Student: What chemical problem does this site on gamma-aminobutyric acid receptor-associated protein pose for a nanobody?

Target: MKFVYKEEHPFEKRRSEGEKIRKKYPDRVPVIVEKAPKARIGDLDKKKYLVPSDLTVGQFYFLIRKRIHLRAEDALFFFVNNVIPPTSATMGQLYQEHHEEDFFLYIAYSDESVYGL

Starting nanobody: QVQLQESGGGLVQAGGSLRLSCAASGRTSSIKAMAWFRQTPGKEREFVAAIKLSSGSTLYADSVKGRLTISRGNAKNTVSLQMNVLKPDDTAVYYCAAIGATPGIGQRYWGQGTQVTVSS

Tutor: Its strands, loops and helices mix hydrophobic and polar groups, so a binder must cover greasy surface without stranding hydrogen-bonding partners. All structures and binding outcomes here are computed, not measured. Numbering runs sequentially along each chain, without an antibody scheme.

Student: With the starting nanobody as the reference, does G104L in its CDR3 loop impair binding?

Tutor: Yes, predicted binding is impaired. Neither design has a reliable pose, so contacts cannot explain why.

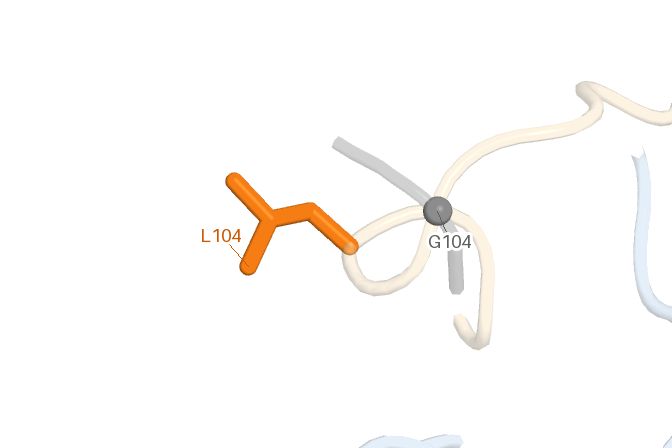
G104L, old binder overlaid on the new pose, with old side chain gray, new orange, and no target residues (blue in other close-ups) near enough to draw. Each close-up shows one of several predicted models, with close polar atoms joined by dashes; some don't hold up in repeat predictions, and the text doesn't count them.

Student: Does A101V in CDR3 weaken or strengthen association?

Tutor: It strengthens predicted association and becomes the reference. A credible pose emerges, with Val101 against target Ala75 and Phe77, suggesting that the larger hydrophobic group anchors the loop.

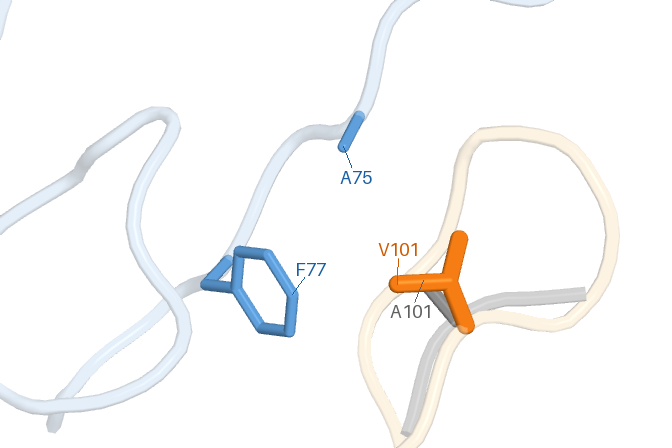
A101V beside target Ala75 and Phe77.

Student: Does K32R in CDR1, with G104T and G106W in CDR3, bring stronger binding?

Tutor: No, predicted binding weakens greatly, and the pose becomes uncertain. Lys32 only grazed target Ser113, but both glycines hydrogen-bonded to target Leu76, backbone to backbone. Bulk may disrupt that pairing, though no mutation is isolated.

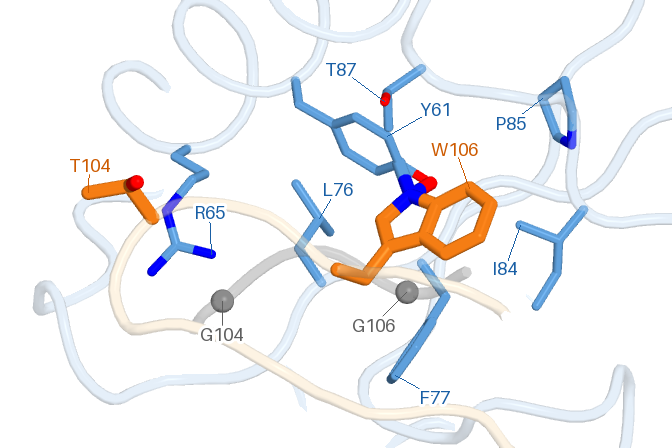
G106W and G104T near target Arg65, Leu76 and Phe77.

Student: Is complex formation favoured or disfavoured by R108Q in CDR3?

Tutor: Strongly favoured in the model, making this the reference. Gln108 keeps arginine's contacts with target Val83 and Ile84, and its amide adds a hydrogen bond to Ile84's backbone. Binder framework residues also engage: Phe37 and Phe47 meet target Asn82, and Trp110 meets Val83. The shorter side chain may allow closer seating.

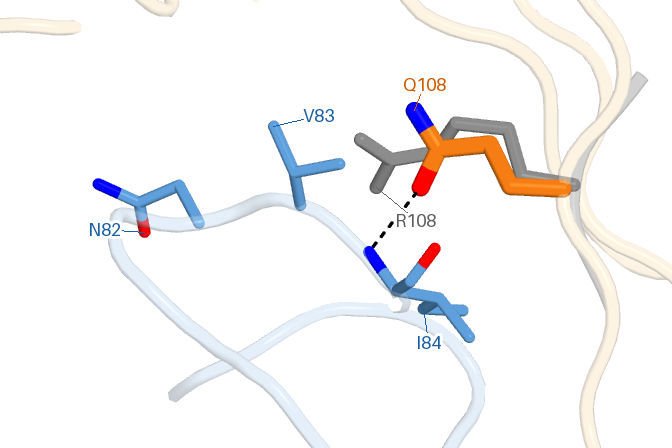
R108Q beside target Asn82, Val83 and Ile84.

Student: Does G106S impair binding?

Tutor: Yes, predicted binding suffers severely. Serine still bonds to target Leu76's backbone and touches Phe77, but binder Gly104 loses its hydrogen bonds to target Arg65 and Leu76, and binder Ile105 leaves target Tyr61. Even a small side chain apparently distorts this loop.

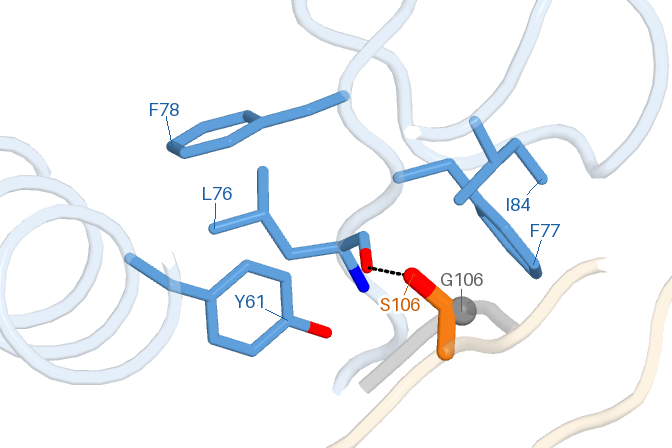
G106S near target Tyr61, Leu76 and Phe77.

Student: Do K32G, G106D and the CDR2 mutation L59I together weaken or strengthen association?

Tutor: They weaken it sharply in the prediction, and the pose shifts. Gly32 has no stable contact, Ile59 trades target Val114 for Gly116, and Asp106 abandons target Leu76 for Pro86. Losing Gly106 is a plausible cause, given the serine result.

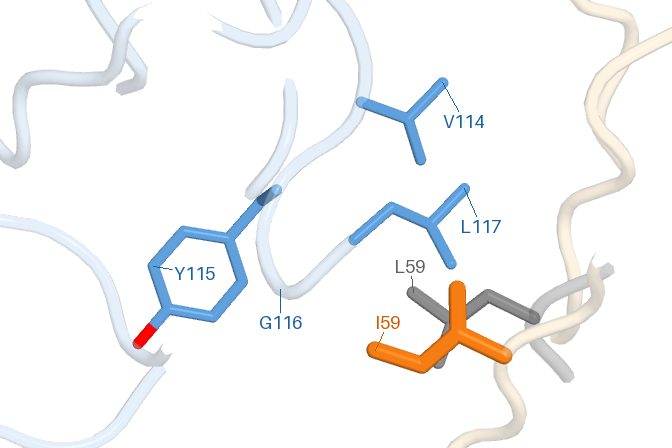
L59I beside target Val114, Gly116 and Leu117.

Student: Does L59Y bring stronger binding?

Tutor: No, predicted binding roughly matches the reference, which keeps leucine. Tyrosine retains target Leu117 and exchanges Val114 for Tyr115 and Gly116, apparently an even trade.

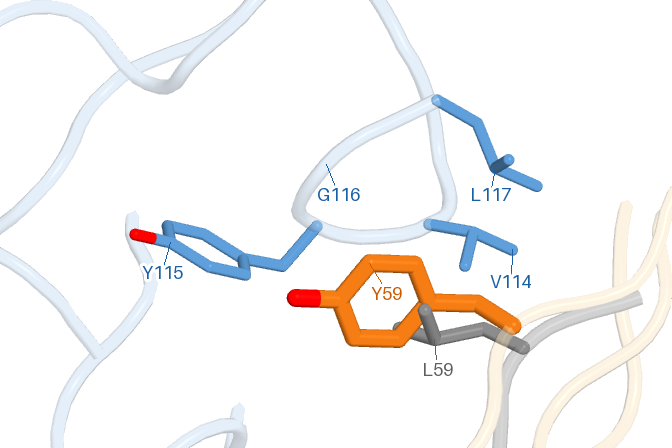
L59Y beside target Val114 through Leu117.

Student: Is complex formation favoured or disfavoured by I99P in CDR3?

Tutor: Disfavoured, as modelled. Proline keeps target Phe77 and Ser113 but loses Ile84, while binder Phe37 and Phe47 leave target Asn82. Its constrained ring may alter how the nanobody sits.

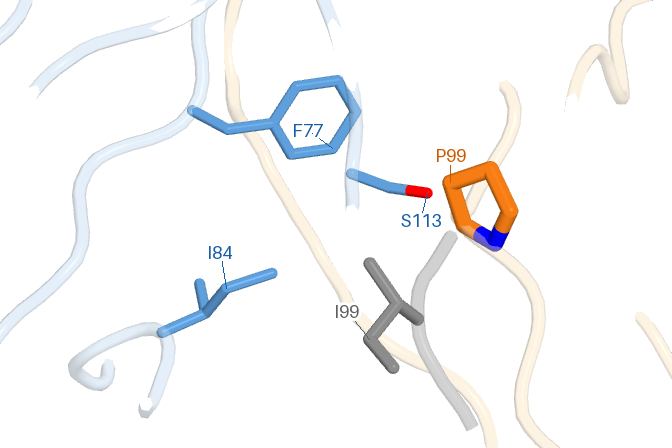
I99P near target Phe77, Ile84 and Ser113.

Student: Does T58Y in CDR2, with I99Q and G104A, impair binding?

Tutor: No, predicted binding improves, and all three enter the reference. Position 58 still only brushes target Leu117. Gln99 gives up target Phe77, keeps Ile84 and hydrogen-bonds to Ser113's backbone. Ala104 loses the bond to target Arg65, preserves the Leu76 pairing and touches Glu73. Their individual contributions remain unresolved.

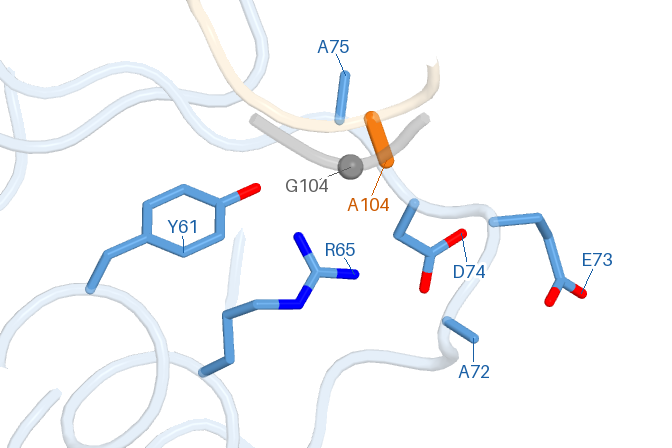
G104A near target Arg65, Glu73 and Ala75.

Student: Does Y58F, with G100M and Q108N in CDR3, weaken or strengthen association?

Tutor: It greatly weakens predicted association. Positions 58 and 100 remain marginal contacts, but Asn108 loses target Val83 and the Ile84 hydrogen bond, and binder Gln99 loses its bond to target Ser113. Asparagine may be too short, although the other mutations could contribute.

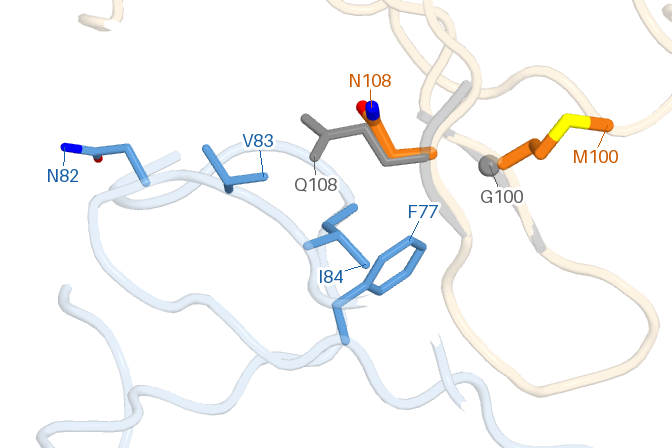
Q108N and G100M near target Phe77, Val83 and Ile84.

Student: Does Q99V bring stronger binding?

Tutor: No, computed binding weakens. Valine lies against target Phe77, Ile84 and Ser113 but cannot supply glutamine's hydrogen bond, and binder Gln108 loses target Val83. The polar bond seems worth more than the added hydrophobic contact.

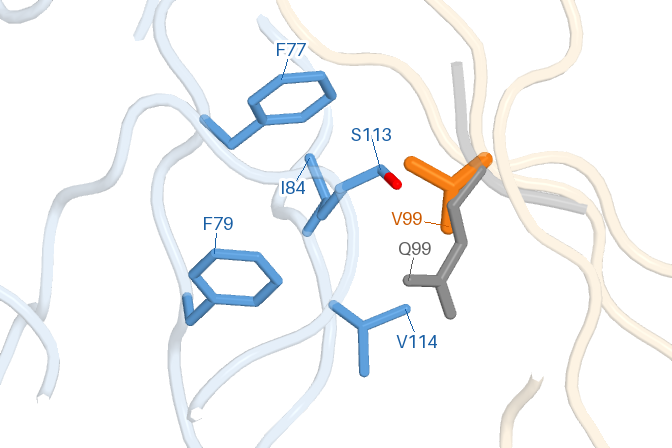
Q99V beside target Phe77, Ile84 and Ser113.

Student: Is complex formation favoured or disfavoured by I105V in CDR3?

Tutor: Neither; predicted formation is essentially unaffected, and isoleucine stays. Both residues rest against target Tyr61, so the extra carbon appears dispensable.

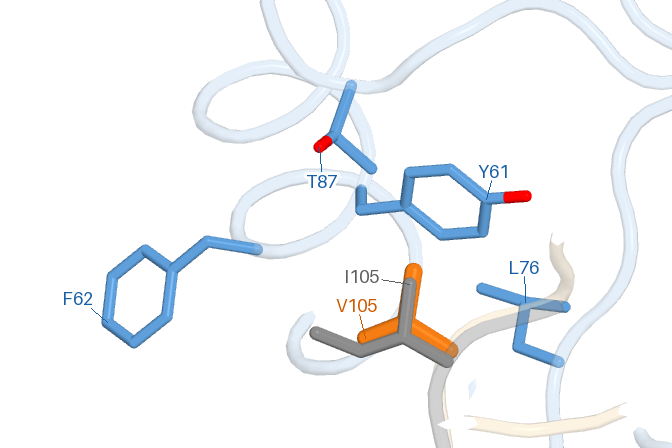
I105V near target Tyr61 and Leu76.

Student: Does S57R in CDR2 impair binding?

Tutor: No, predicted binding is left intact. Arginine lies against target Leu117, which serine only grazed, but this brings no evident benefit, so serine stays.

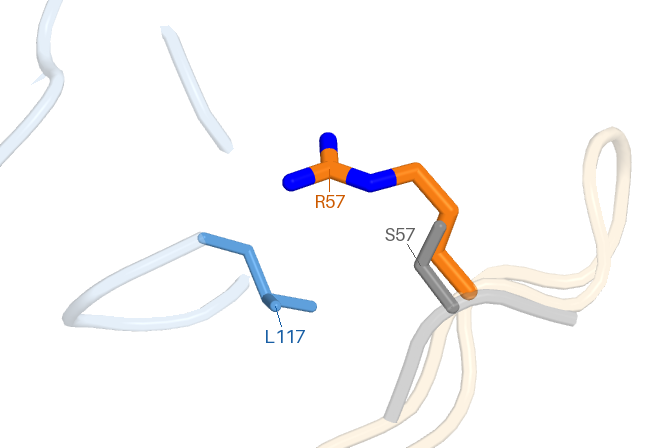
S57R beside target Leu117.

Student: Does A50W in CDR2 weaken or strengthen association?

Tutor: It weakens modelled association drastically, leaving no dependable pose. Alanine's methyl group sat against target Val114, where an indole ring probably cannot fit.

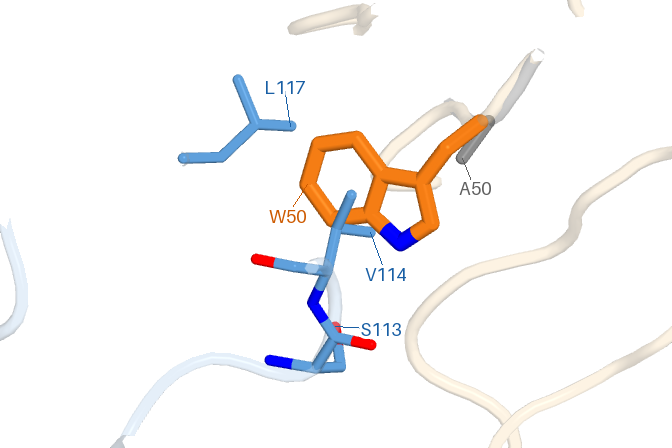
A50W overlaid on the earlier pose, near target Ser113, Val114 and Leu117.

Student: Does G106Y bring stronger binding?

Tutor: No, predicted binding falls steeply, and the nanobody cannot be placed reliably. As with serine, the result suggests that backbone pairing with target Leu76 needs glycine's compactness or conformational freedom.

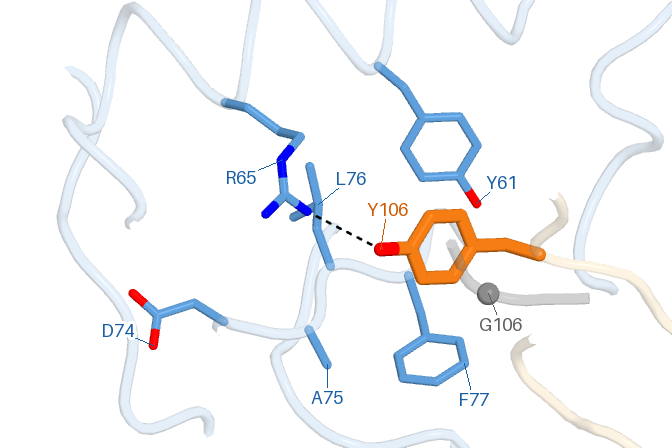
G106Y near target Tyr61, Leu76 and Phe77.

Student: Is complex formation favoured or disfavoured by Q107K in CDR3?

Tutor: Neither, in the prediction, so the reference stands. Glutamine skims target Ile84 and Thr87, and lysine skims only Ile84, probably leaving the new charge little to do.

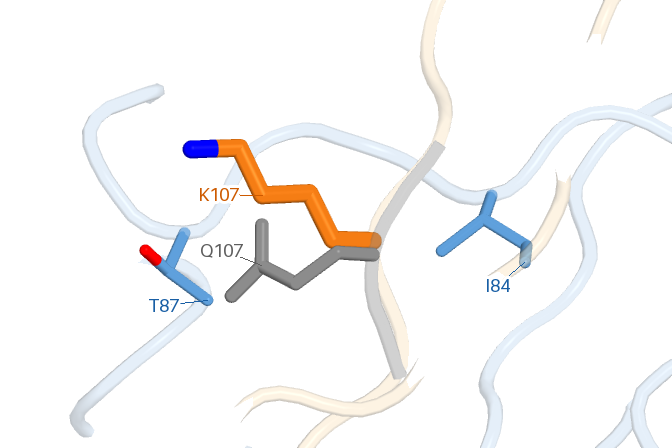
Q107K near target Ile84 and Thr87.

Student: Do G100S, A104V and G106L together impair binding?

Tutor: Yes, predicted binding is badly impaired, with no trustworthy pose. Previously, Gly100 brushed target Phe77, while Ala104 and Gly106 paired with target Leu76. Replacing Gly106 could suffice to explain this, but the effects are not separated.

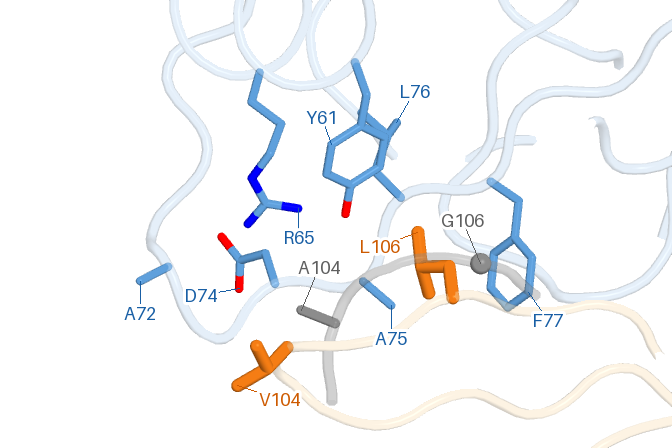
G106L and A104V overlaid on the earlier pose, near target Arg65, Leu76 and Phe77.

Student: Do Q99I, G100A and Q107E together weaken or strengthen association?

Tutor: They weaken predicted association greatly. Ile99 regains target Phe77 but lacks the Ser113 hydrogen bond, and binder Gln108 stops packing against target Ile84. Positions 100 and 107 still make little contact, so the size of the loss is only partly explained.

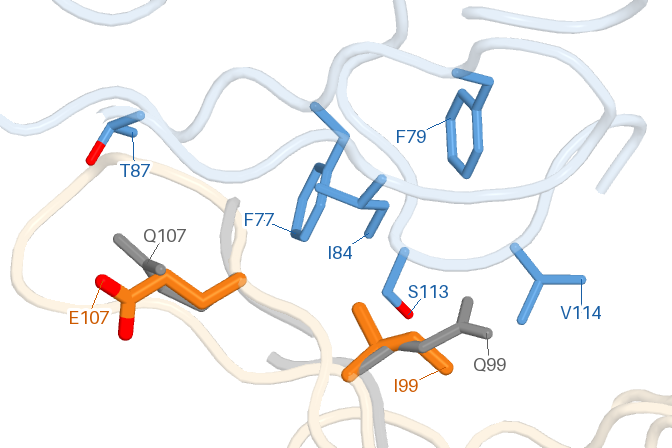
Q99I and Q107E near target Phe77, Ile84, Thr87 and Ser113.

Student: Which design comes out best overall?

Tutor: The one carrying T58Y, I99Q, A101V, G104A and R108Q. It has a confidently modelled interface and is predicted to bind far better than the start.

Final nanobody: QVQLQESGGGLVQAGGSLRLSCAASGRTSSIKAMAWFRQTPGKEREFVAAIKLSSGSYLYADSVKGRLTISRGNAKNTVSLQMNVLKPDDTAVYYCAAQGVTPAIGQQYWGQGTQVTVSS

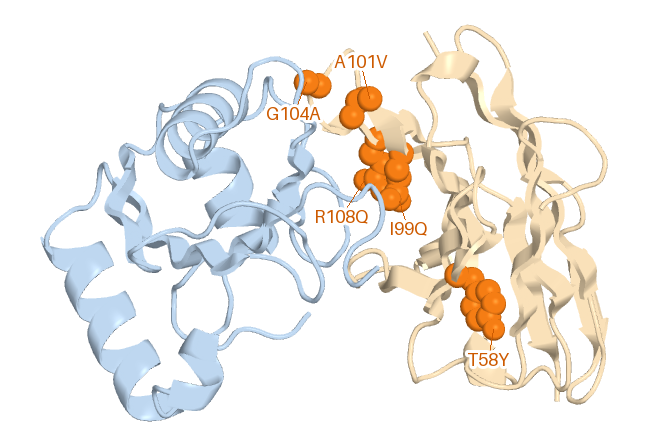
The final complex, with target pale blue, binder pale orange and side chains differing from the start as orange spheres.

Student: What does this target want from a binder?

Tutor: The predictions favour a CDR3 that hydrogen-bonds to the target's backbone while covering nearby hydrophobic side chains. Binder Ala104 and Gly106 pair with target Leu76 through their own backbones, while glutamines at binder positions 99 and 108 reach the backbones of target Ser113 and Ile84. Valine at 101 covers target Phe77, and either isoleucine or valine at 105 suits target Tyr61.

Around this core, the binder's aromatic Phe37, Phe47 and Trp110 cover target Asn82 and Val83, its small Ala50 fits against target Val114, and its Leu59 meets target Leu117. Binder Lys52 forms a salt bridge with target Glu112, and binder Glu44 hydrogen-bonds to target His98, though no mutation tests those two contacts.

The single mutations at binder positions 57, 59 and 107 make little predicted difference. Elsewhere, the predictions favour keeping glycine or alanine at 104 and avoiding proline at 99, a bulky ring at 50 and, above all, replacement of Gly106.